The target was a DUF3168 domain-containing protein from Nocardiopsis.

Target sequence: MVAWLAERLPEVRVCTKLPAAERLREELPVVRVRRAPGGQSTHAGETTVLFELDALDTDPEVVWATTRAATEELVALSTRFYQNVLVDDVRLHSGPGQATHPDPELYRTFQIVRLASRSDG

Starting minibinder sequence: SAKEDFIKHILAHELRKLKALMKSASSKKQRKEAKELMKEYKRIVKSAKKAKSEEERIAVLYSARDFKNKLRKLRSEVREDNERRRRNQ

Folding the sequences together gives this model.
């Protein structure tokens, strides 16, 4: 997921951990991807994983444009073979919505994306 | 598309930063460098308007990233020079 977004949105810093506070503003816009709890593996071999996405920028219009672009690129991963995995479906699970960040100069959005893949043939 | 919209917002934000830099730059050299960045900005905008494929839009984003890095470096240099001059008053 991180590599896909980084390939499709090279202007965005895509990461699993935010850069250190003293470097963060130099690397904006940022999208942080973290696995959320609540994924499932079914008896039929379908695996569902939830991912939390945070977008950060100092400009609110940029943060929302980044948010929409990231969602669209992830949804475009649906029915694609990527990194030796057949991705069955990617869709928005919840959000996006405005969230807060300790640094008052940063606007933040939060969303959860659902990724489904299949292991059976 | 969301990528076209993203490109538009990124470029608009960078233009505002560039215009602010041009007002705060105090040396002739820094003003000339900012003017060269404005020429580069205009070229990127033209490329963004002409982009029709996903690959072309990604190429525009690489150009925008390079521009952003150059602008950030120049803005930092201008800020440091202005602080130094303030201390030497």
């Amino acid at each position: 997921m991180v590599a896909w977004l980084a390939e499709r949105l090279p202007e965005v810093r895509v990461c699993t951990k935010l850069p250190a506070a003293e470097r963060l503003r130099e690397e904006l816009p940022v999208v942080r991807v973290r696995r959320a709890p609540g994924g499932q593996s079914t008896h039929a071999g379908e695996t569902t994983v939830l991912f939390e996405l945070d977008a950060l920028d100092t400009d609110p219009e940029v943060v929302w444009a980044t948010t929409r672009a990231a969602t669209e690129e992830l949804v475009a991963l649906s029915t694609r073979f990527y990194q030796n995995v057949l991705v069955d479906d990617v869709r928005l699970h919840s959000g996006p919505g405005q969230a807060t960040h300790p640094d008052p100069e940063l606007y933040r959005t939060f969303q959860i994306v659902r990724l489904a893949s299949r292991s059976d043939g | 598309s969301a990528k076209e919209d993203f490109i538009k917002h990124i470029l608009a934000h960078e233009l505002r930063k560039l215009k602010a830099l041009m007002k705060s730059a105090s040396s002739k050299k820094q003003r000339k460098e900012a003017k060269e960045l404005m020429k580069e900005y205009k070229r990127i905008v033209k490329s963004a308007k002409k982009a029709k494929s996903e690959e072309e839009r990604i190429a525009v984003l690489y150009s925008a990233r390079d521009f952003k890095n150059k602008l950030r470096k120049l803005r930092s240099e201008v800020r440091e020079d202005n602080e130094r001059r303030r201390r030497n008053q």

All structures and effects on binding described here were computed, and none has been tested by experiment.

The first design, H13Q, was predicted to strengthen binding. In helix 1 of the binder, H13 had rested against target D59 and V62. Glutamine kept the V62 contact and exchanged the one with D59 for a hydrogen bond to target D57, suggesting that a flexible, neutral donor suited this acidic patch. The design became the parent sequence, the basis for further swaps.

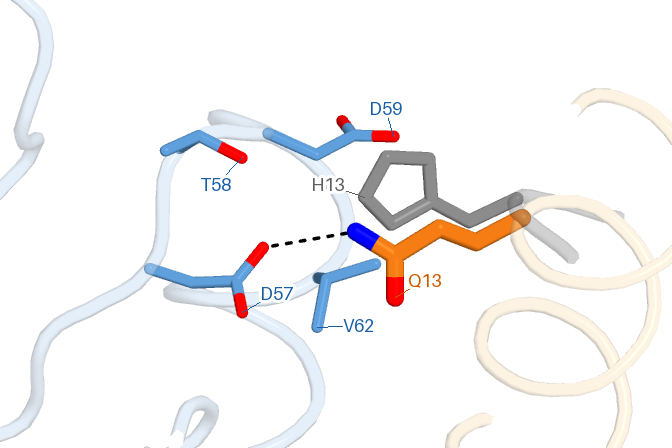
H13Q beside target D57, T58, D59 and V62, with the old side chain in gray, the new one in orange and target residues in blue. In every panel, a dashed line is a polar contact in that particular model; only those that persist from model to model count as bonds in the text.

Predicted affinity increased with H9R+E14R+E54D. Binder R9 lay against target E61 and A65, as histidine had, but turned a hydrogen bond with E61 into a salt bridge. Position 14 went from a like-charge encounter with target E11 to a salt bridge with it. In helix 3, D54 retained the salt bridge to target R8 and no longer sat close to target E73. Better charge matching was a plausible explanation, although the swaps were not separated. All three entered the parent sequence.

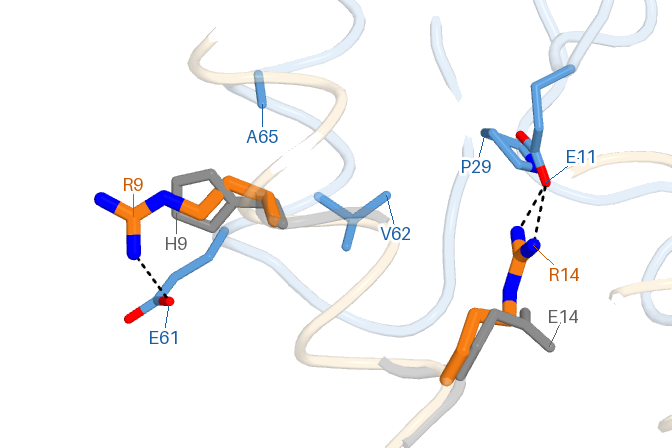
H9R and E14R with target E11, P29, E61, V62 and A65.

K3D+Q13K+L61K scored below the parent sequence in predicted binding and was discarded. Binder position 3 lost its salt bridge to target E73 and now placed a negative charge near both E72 and E73. K61 paired with E73 instead, but approached the positive target R8 and gave up leucine's packing on target L9 and E11. These costs may have outweighed the new salt bridges, including one from K13 to target D57.

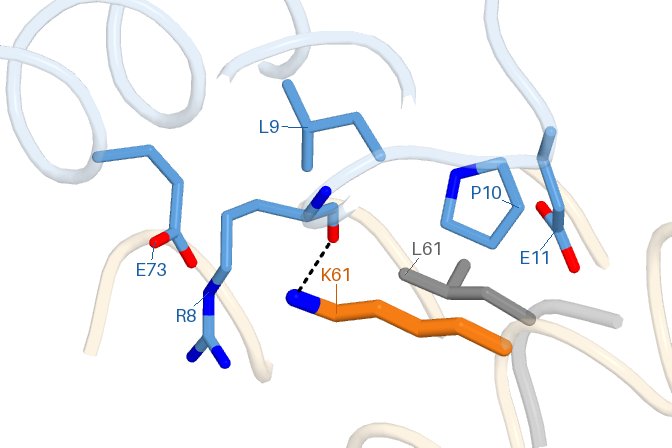
L61K with target R8, L9, P10, E11 and E73.

A64K was predicted to weaken binding greatly and was not kept. The alanine in binder helix 3 had only grazed target E11, and lysine found no lasting partner. Elsewhere, binder A2 lost its contact with target A69 and its backbone hydrogen bond to E72, while binder F6 left target P29. The long, charged side chain may have shifted the binding pose, since its own contacts did not explain the loss.

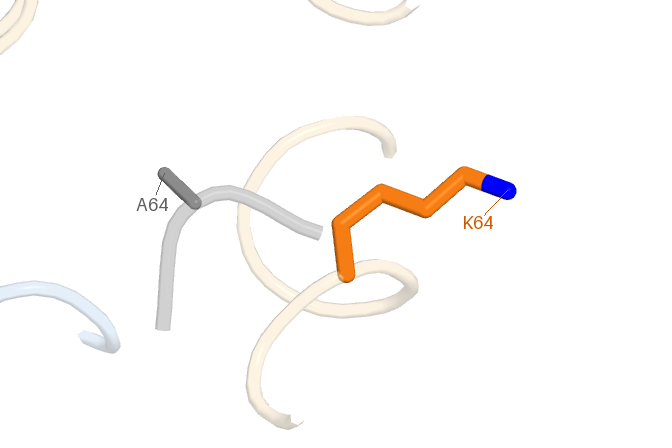
A64K, with the old binder overlaid on the new pose and no target residue near enough to be drawn.

With A2E+R14E+D54E, predicted affinity decreased sharply, and the parent sequence stood. Binder A2 had nestled against target R68, A69 and E72, whereas glutamate made no stable contact there. E14 forfeited the salt bridge to target E11, while E54 still paired with target R8. Because positions 14 and 54 had merely returned to their starting residues, suspicion fell on the larger, acidic residue beside target E72, though it was not tested alone.

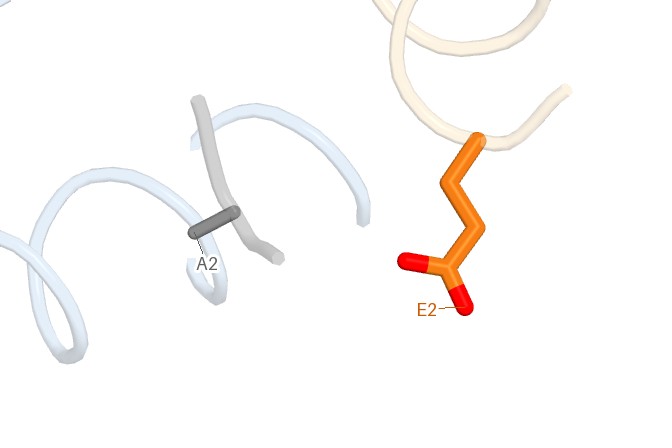
A2E, with the old binder superimposed on the new pose and no target residue close enough to show.

F6L+R9W+A64V was predicted to be tolerated, with no clear gain, and was not adopted. Binder L6 held target A65 and T66 but lacked phenylalanine's reach to V12, P29 and A69. W9 lay against target E61 and V62 without a salt bridge, and V64 packed on target E11. Neither the ring at position 6 nor the charge at position 9 appeared essential, although losses and gains could have cancelled.

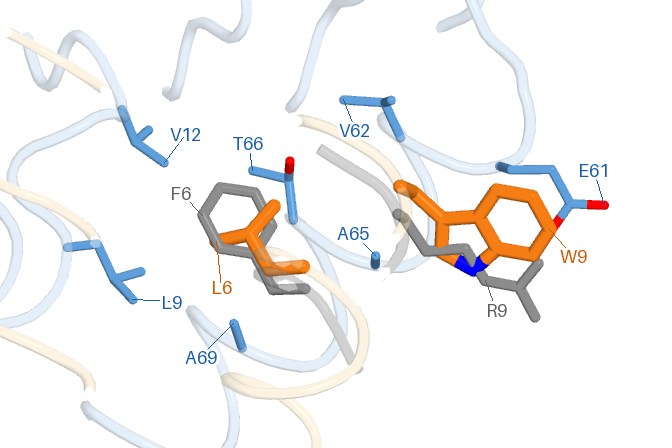
F6L and R9W with target L9, V12, E61, V62, A65, T66 and A69.

A2I+A64H+R65M was predicted to be highly damaging and was dropped. Binder I2 touched the same target residues as alanine but lost the backbone hydrogen bond to E72. H64 had no persistent contact, and position 65 moved from target E11 to P10 as it lost its positive charge. The salt bridge from binder D54 to target R8 also disappeared. Extra bulk at positions 2 and 64 may have unsettled the fit, but no one swap could be blamed.

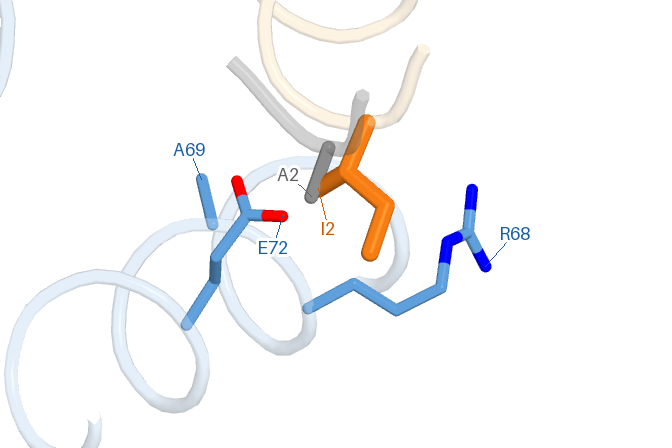
A2I with target R68, A69 and E72.

Predicted binding was essentially unchanged by R14Q+R16K+A64V, so the parent sequence was retained. Binder positions 14 and 16 lost their salt bridges to target E11 and D59, respectively, while V64 again packed on E11. Either these ion pairs contributed little, as is common for those exposed to water, or the valine compensated for them.

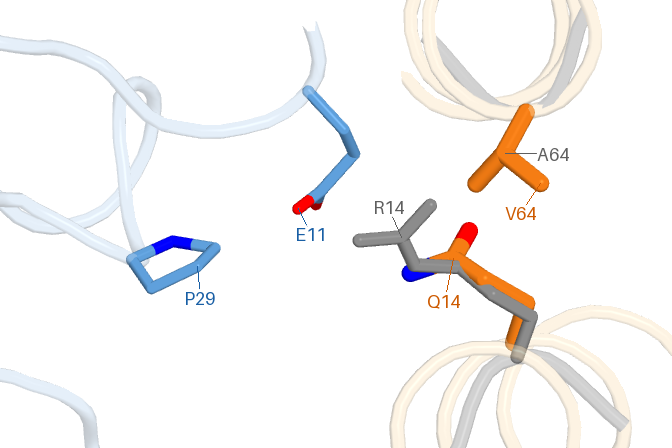
R14Q and A64V with target E11 and P29.

I10E+L61Y+R65G scored far below the parent sequence in predicted binding and was rejected. Binder I10, L61 and R65 had all packed around the target loop carrying E11. The new design could not be placed on the target with confidence, so its contacts could not be interpreted. An acid introduced near E11, a bulkier ring and a helix-destabilizing glycine were all possible causes.

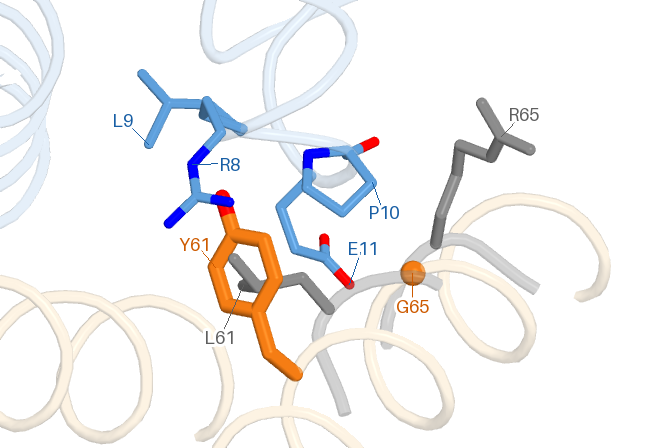
L61Y and R65G with target R8, L9, P10 and E11.

Predicted binding was reduced by I10F+Y62I+K68H, which was also set aside. Binder F10 preserved the contacts with target E11 and P29, and I62 that with P10. The clearer change was at position 68, where lysine had formed a salt bridge with target E11 and hydrogen bonds to the backbone of E11 and L28. The shorter, largely neutral histidine only hydrogen-bonded to E11, and binder R14 lost its salt bridge to that residue too. Poorer pairing with E11 may have accounted for the decline.

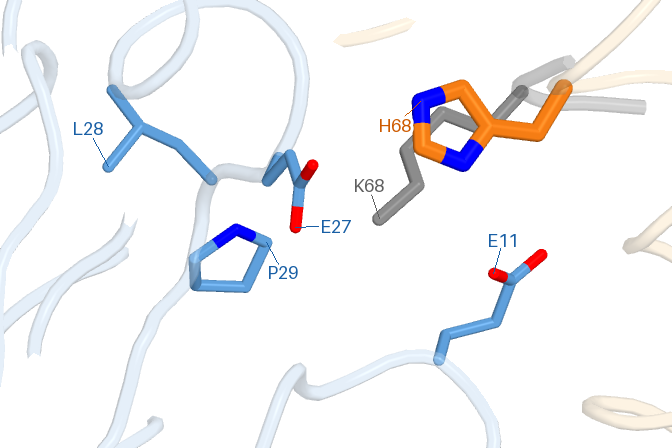
K68H with target E11, E27, L28 and P29.

On its own, L61Y was predicted to weaken binding severely and was not carried forward. Tyrosine touched target L9, P10 and E11, just as leucine had, but binder I10 lost contact with E11, I58 with P10 and A2 with A69. The larger ring probably displaced its neighbors, and it could have accounted for much of the loss in I10E+L61Y+R65G.

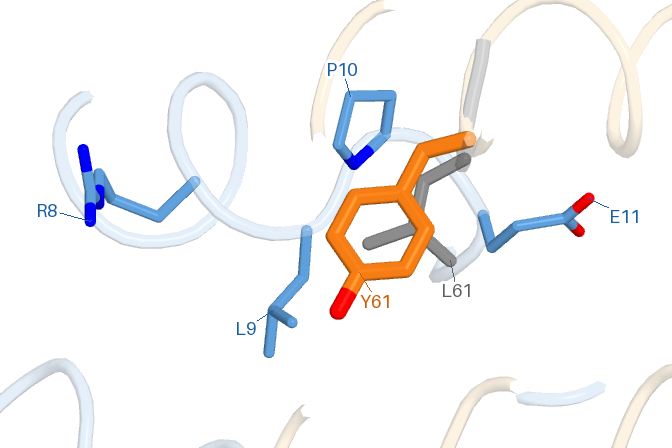
L61Y with target R8, L9, P10 and E11.

R9G decreased predicted affinity, and arginine stayed. Glycine gave up the packing on target E61 and A65 and the salt bridge to E61, only brushing V62. Binder A2 and K3 also lost their backbone hydrogen bonds to target E72. Given the earlier tolerance of a design containing W9, side-chain bulk or helix stability seemed more important here than charge.

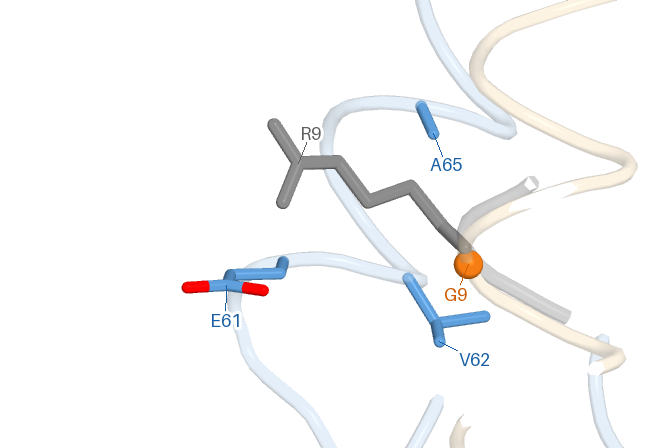
R9G with target E61, V62 and A65.

The conservative swap L61I was predicted to be damaging and was not retained. Isoleucine still met target L9, P10 and E11, while binder F6 shifted from target P29 to L9. These small differences did not readily explain the result. Together with L61Y, it suggested that the site was sensitive to leucine's shape as well as its hydrophobicity.

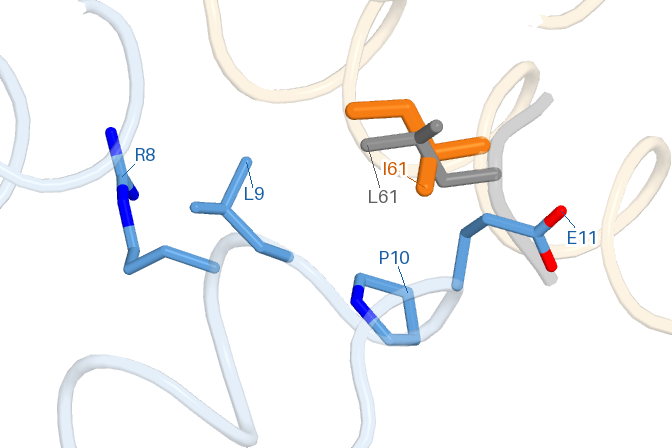
L61I with target R8, L9, P10 and E11.

Predicted affinity fell steeply with F6R+Y62M+A64V, leaving the parent sequence in place. Binder R6 gained a salt bridge to target E11 and still touched A69, but abandoned V12, P29, A65 and T66. Nearby, binder A2 lost its packing on target R68 and A69 and its hydrogen bond to E72. M62 stayed on target P10, and V64, again against E11, had appeared in tolerated designs. A charge in the largely nonpolar site around position 6 was therefore the likeliest cause.

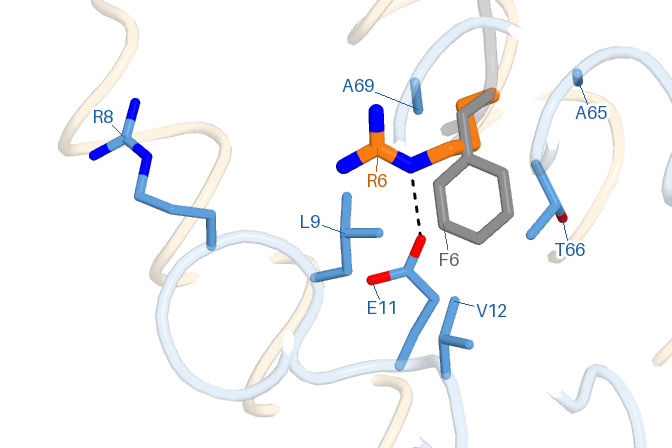
F6R with target R8, L9, E11, V12, A65, T66 and A69.

A2G+D54N+K68S was predicted to weaken binding and was discarded. Binder G2 kept the backbone hydrogen bond to target E72 but lost alanine's packing. Neutral N54 could not form the salt bridge to target R8, although binder E55 took up that role. S68 hydrogen-bonded to target E11 but lacked lysine's salt bridge and its reach to L28. Each swap removed something, and their shares of the loss remained unresolved.

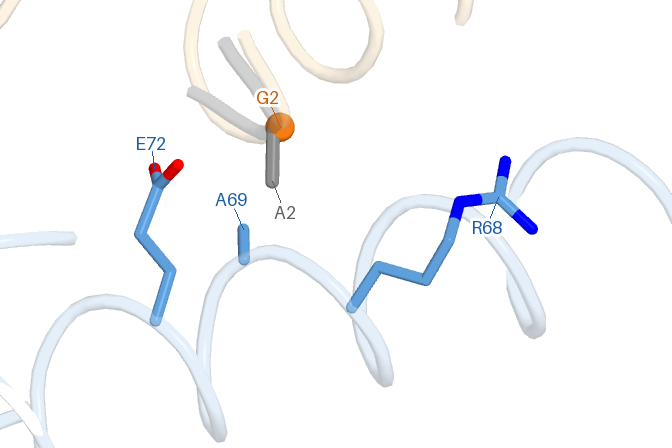
A2G with target R68, A69 and E72.

F6L+Y62V+R72N was predicted to be advantageous and became the parent sequence. Binder L6 packed on target A65, T66 and A69, releasing V12 and P29, while V62 in the binder maintained tyrosine's contact with target P10. N72 kept arginine's hydrogen bond to the backbone of target E26, and binder K68 gained one to the backbone of E27. Smaller side chains may have let the helices settle more comfortably, but the gain could be assigned only to the combination.

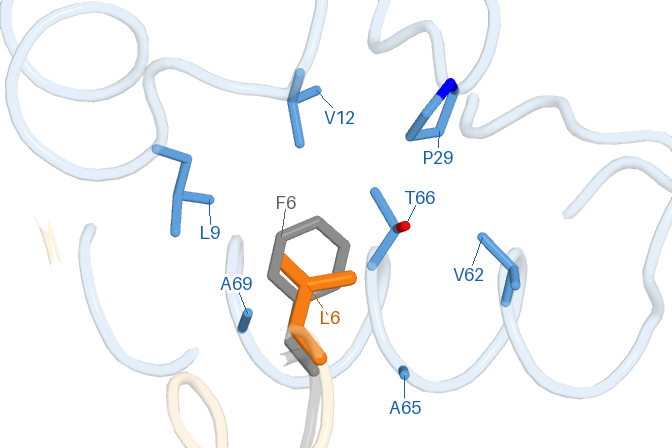
F6L with target L9, V12, P29, V62, A65, T66 and A69.

E36A+I58H+K68R scored below this new parent sequence in predicted binding and was not adopted. Binder position 36, in helix 2, had no steady contact with the target before or after. H58 kept the packing on target R8 and P10 and added a hydrogen bond to the backbone of E7. R68 preserved the salt bridge to target E11 but lost the hydrogen bonds to the backbone of E27 and L28, hinting that lysine's compact ammonium group fitted there better than guanidinium.

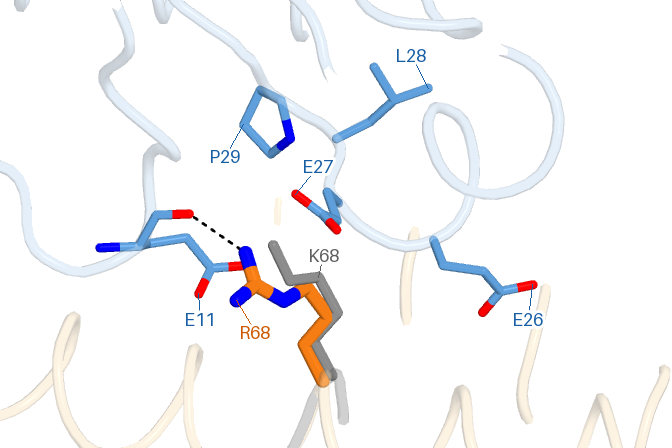
K68R with target E11, E26, E27, L28 and P29.

Predicted binding was reduced by K3Y, and lysine was kept. Tyrosine retained the hydrogen bond to the backbone of target R8 and packed on R8, L9 and E73, but replaced the E73 salt bridge with a hydrogen bond. Binder A2, L6 and L61 lost contact with target R68, A69 and L9, respectively. The ring's added packing apparently did not repay the lost charge pair and the disturbance to its neighbors.

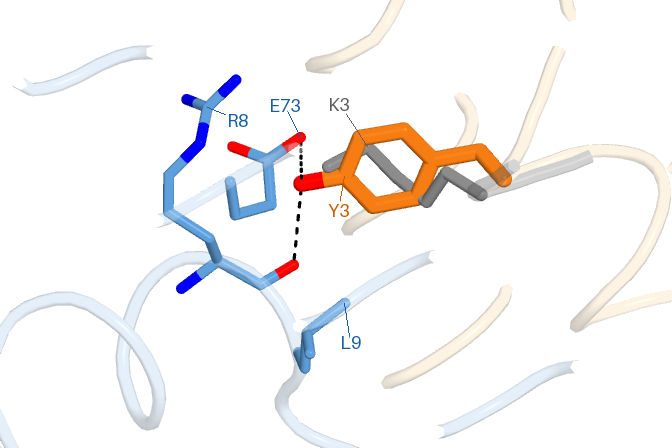
K3Y with target R8, L9 and E73.

The best design overall carried F6L+H9R+H13Q+E14R+E54D+Y62V+R72N. Its interface was modeled with confidence, and it scored far above the starting minibinder in predicted binding.

Final sequence: SAKEDLIKRILAQRLRKLKALMKSASSKKQRKEAKELMKEYKRIVKSAKKAKSDEERIAVLVSARDFKNKLNKLRSEVREDNERRRRNQ

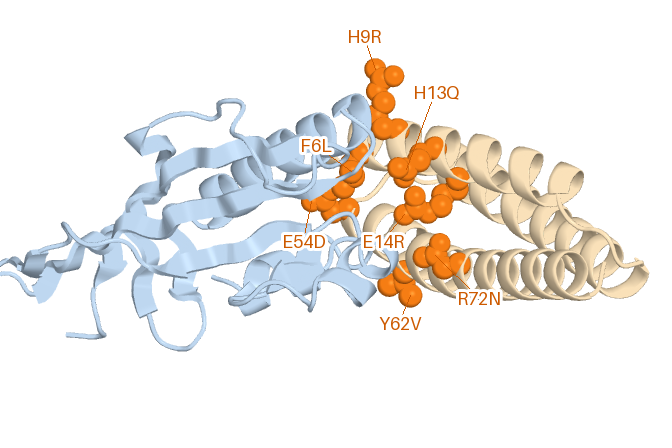
The final complex, with the target in pale blue, the binder in pale orange and side chains that differed from the start as orange spheres.

The predictions favored a binder that laid helix 1 along the target helix from E61 to E73 and helix 3 against the target stretch from R8 to E11. Packing was best served by alanine at binder position 2, a nonpolar residue such as leucine at 6, a substantial side chain at 9 and leucine specifically at 61, supported by I10, I58 and V62. Among polar contacts, the predictions favored glutamine at 13 for target D57, lysine at 3 for target E73, and lysine at 68 for target E11 and the backbone of E27 and L28. Binder R9 and R14 matched the acidic surface and D54 matched target R8, although both arginines could be replaced in tolerated designs. The evidence for positions 2, 6 and 68 came only from combined swaps.

The changes to avoid were tyrosine at binder position 3, glycine at 9, tyrosine or isoleucine at 61, and lysine at 64, where only alanine and valine appeared acceptable. Less certainly, the predictions disfavored a charge at 6 and acids facing target E11, E72 or E73. New salt bridges or added packing did not improve predicted binding when they came at the expense of the close fit around binder positions 2, 6 and 61.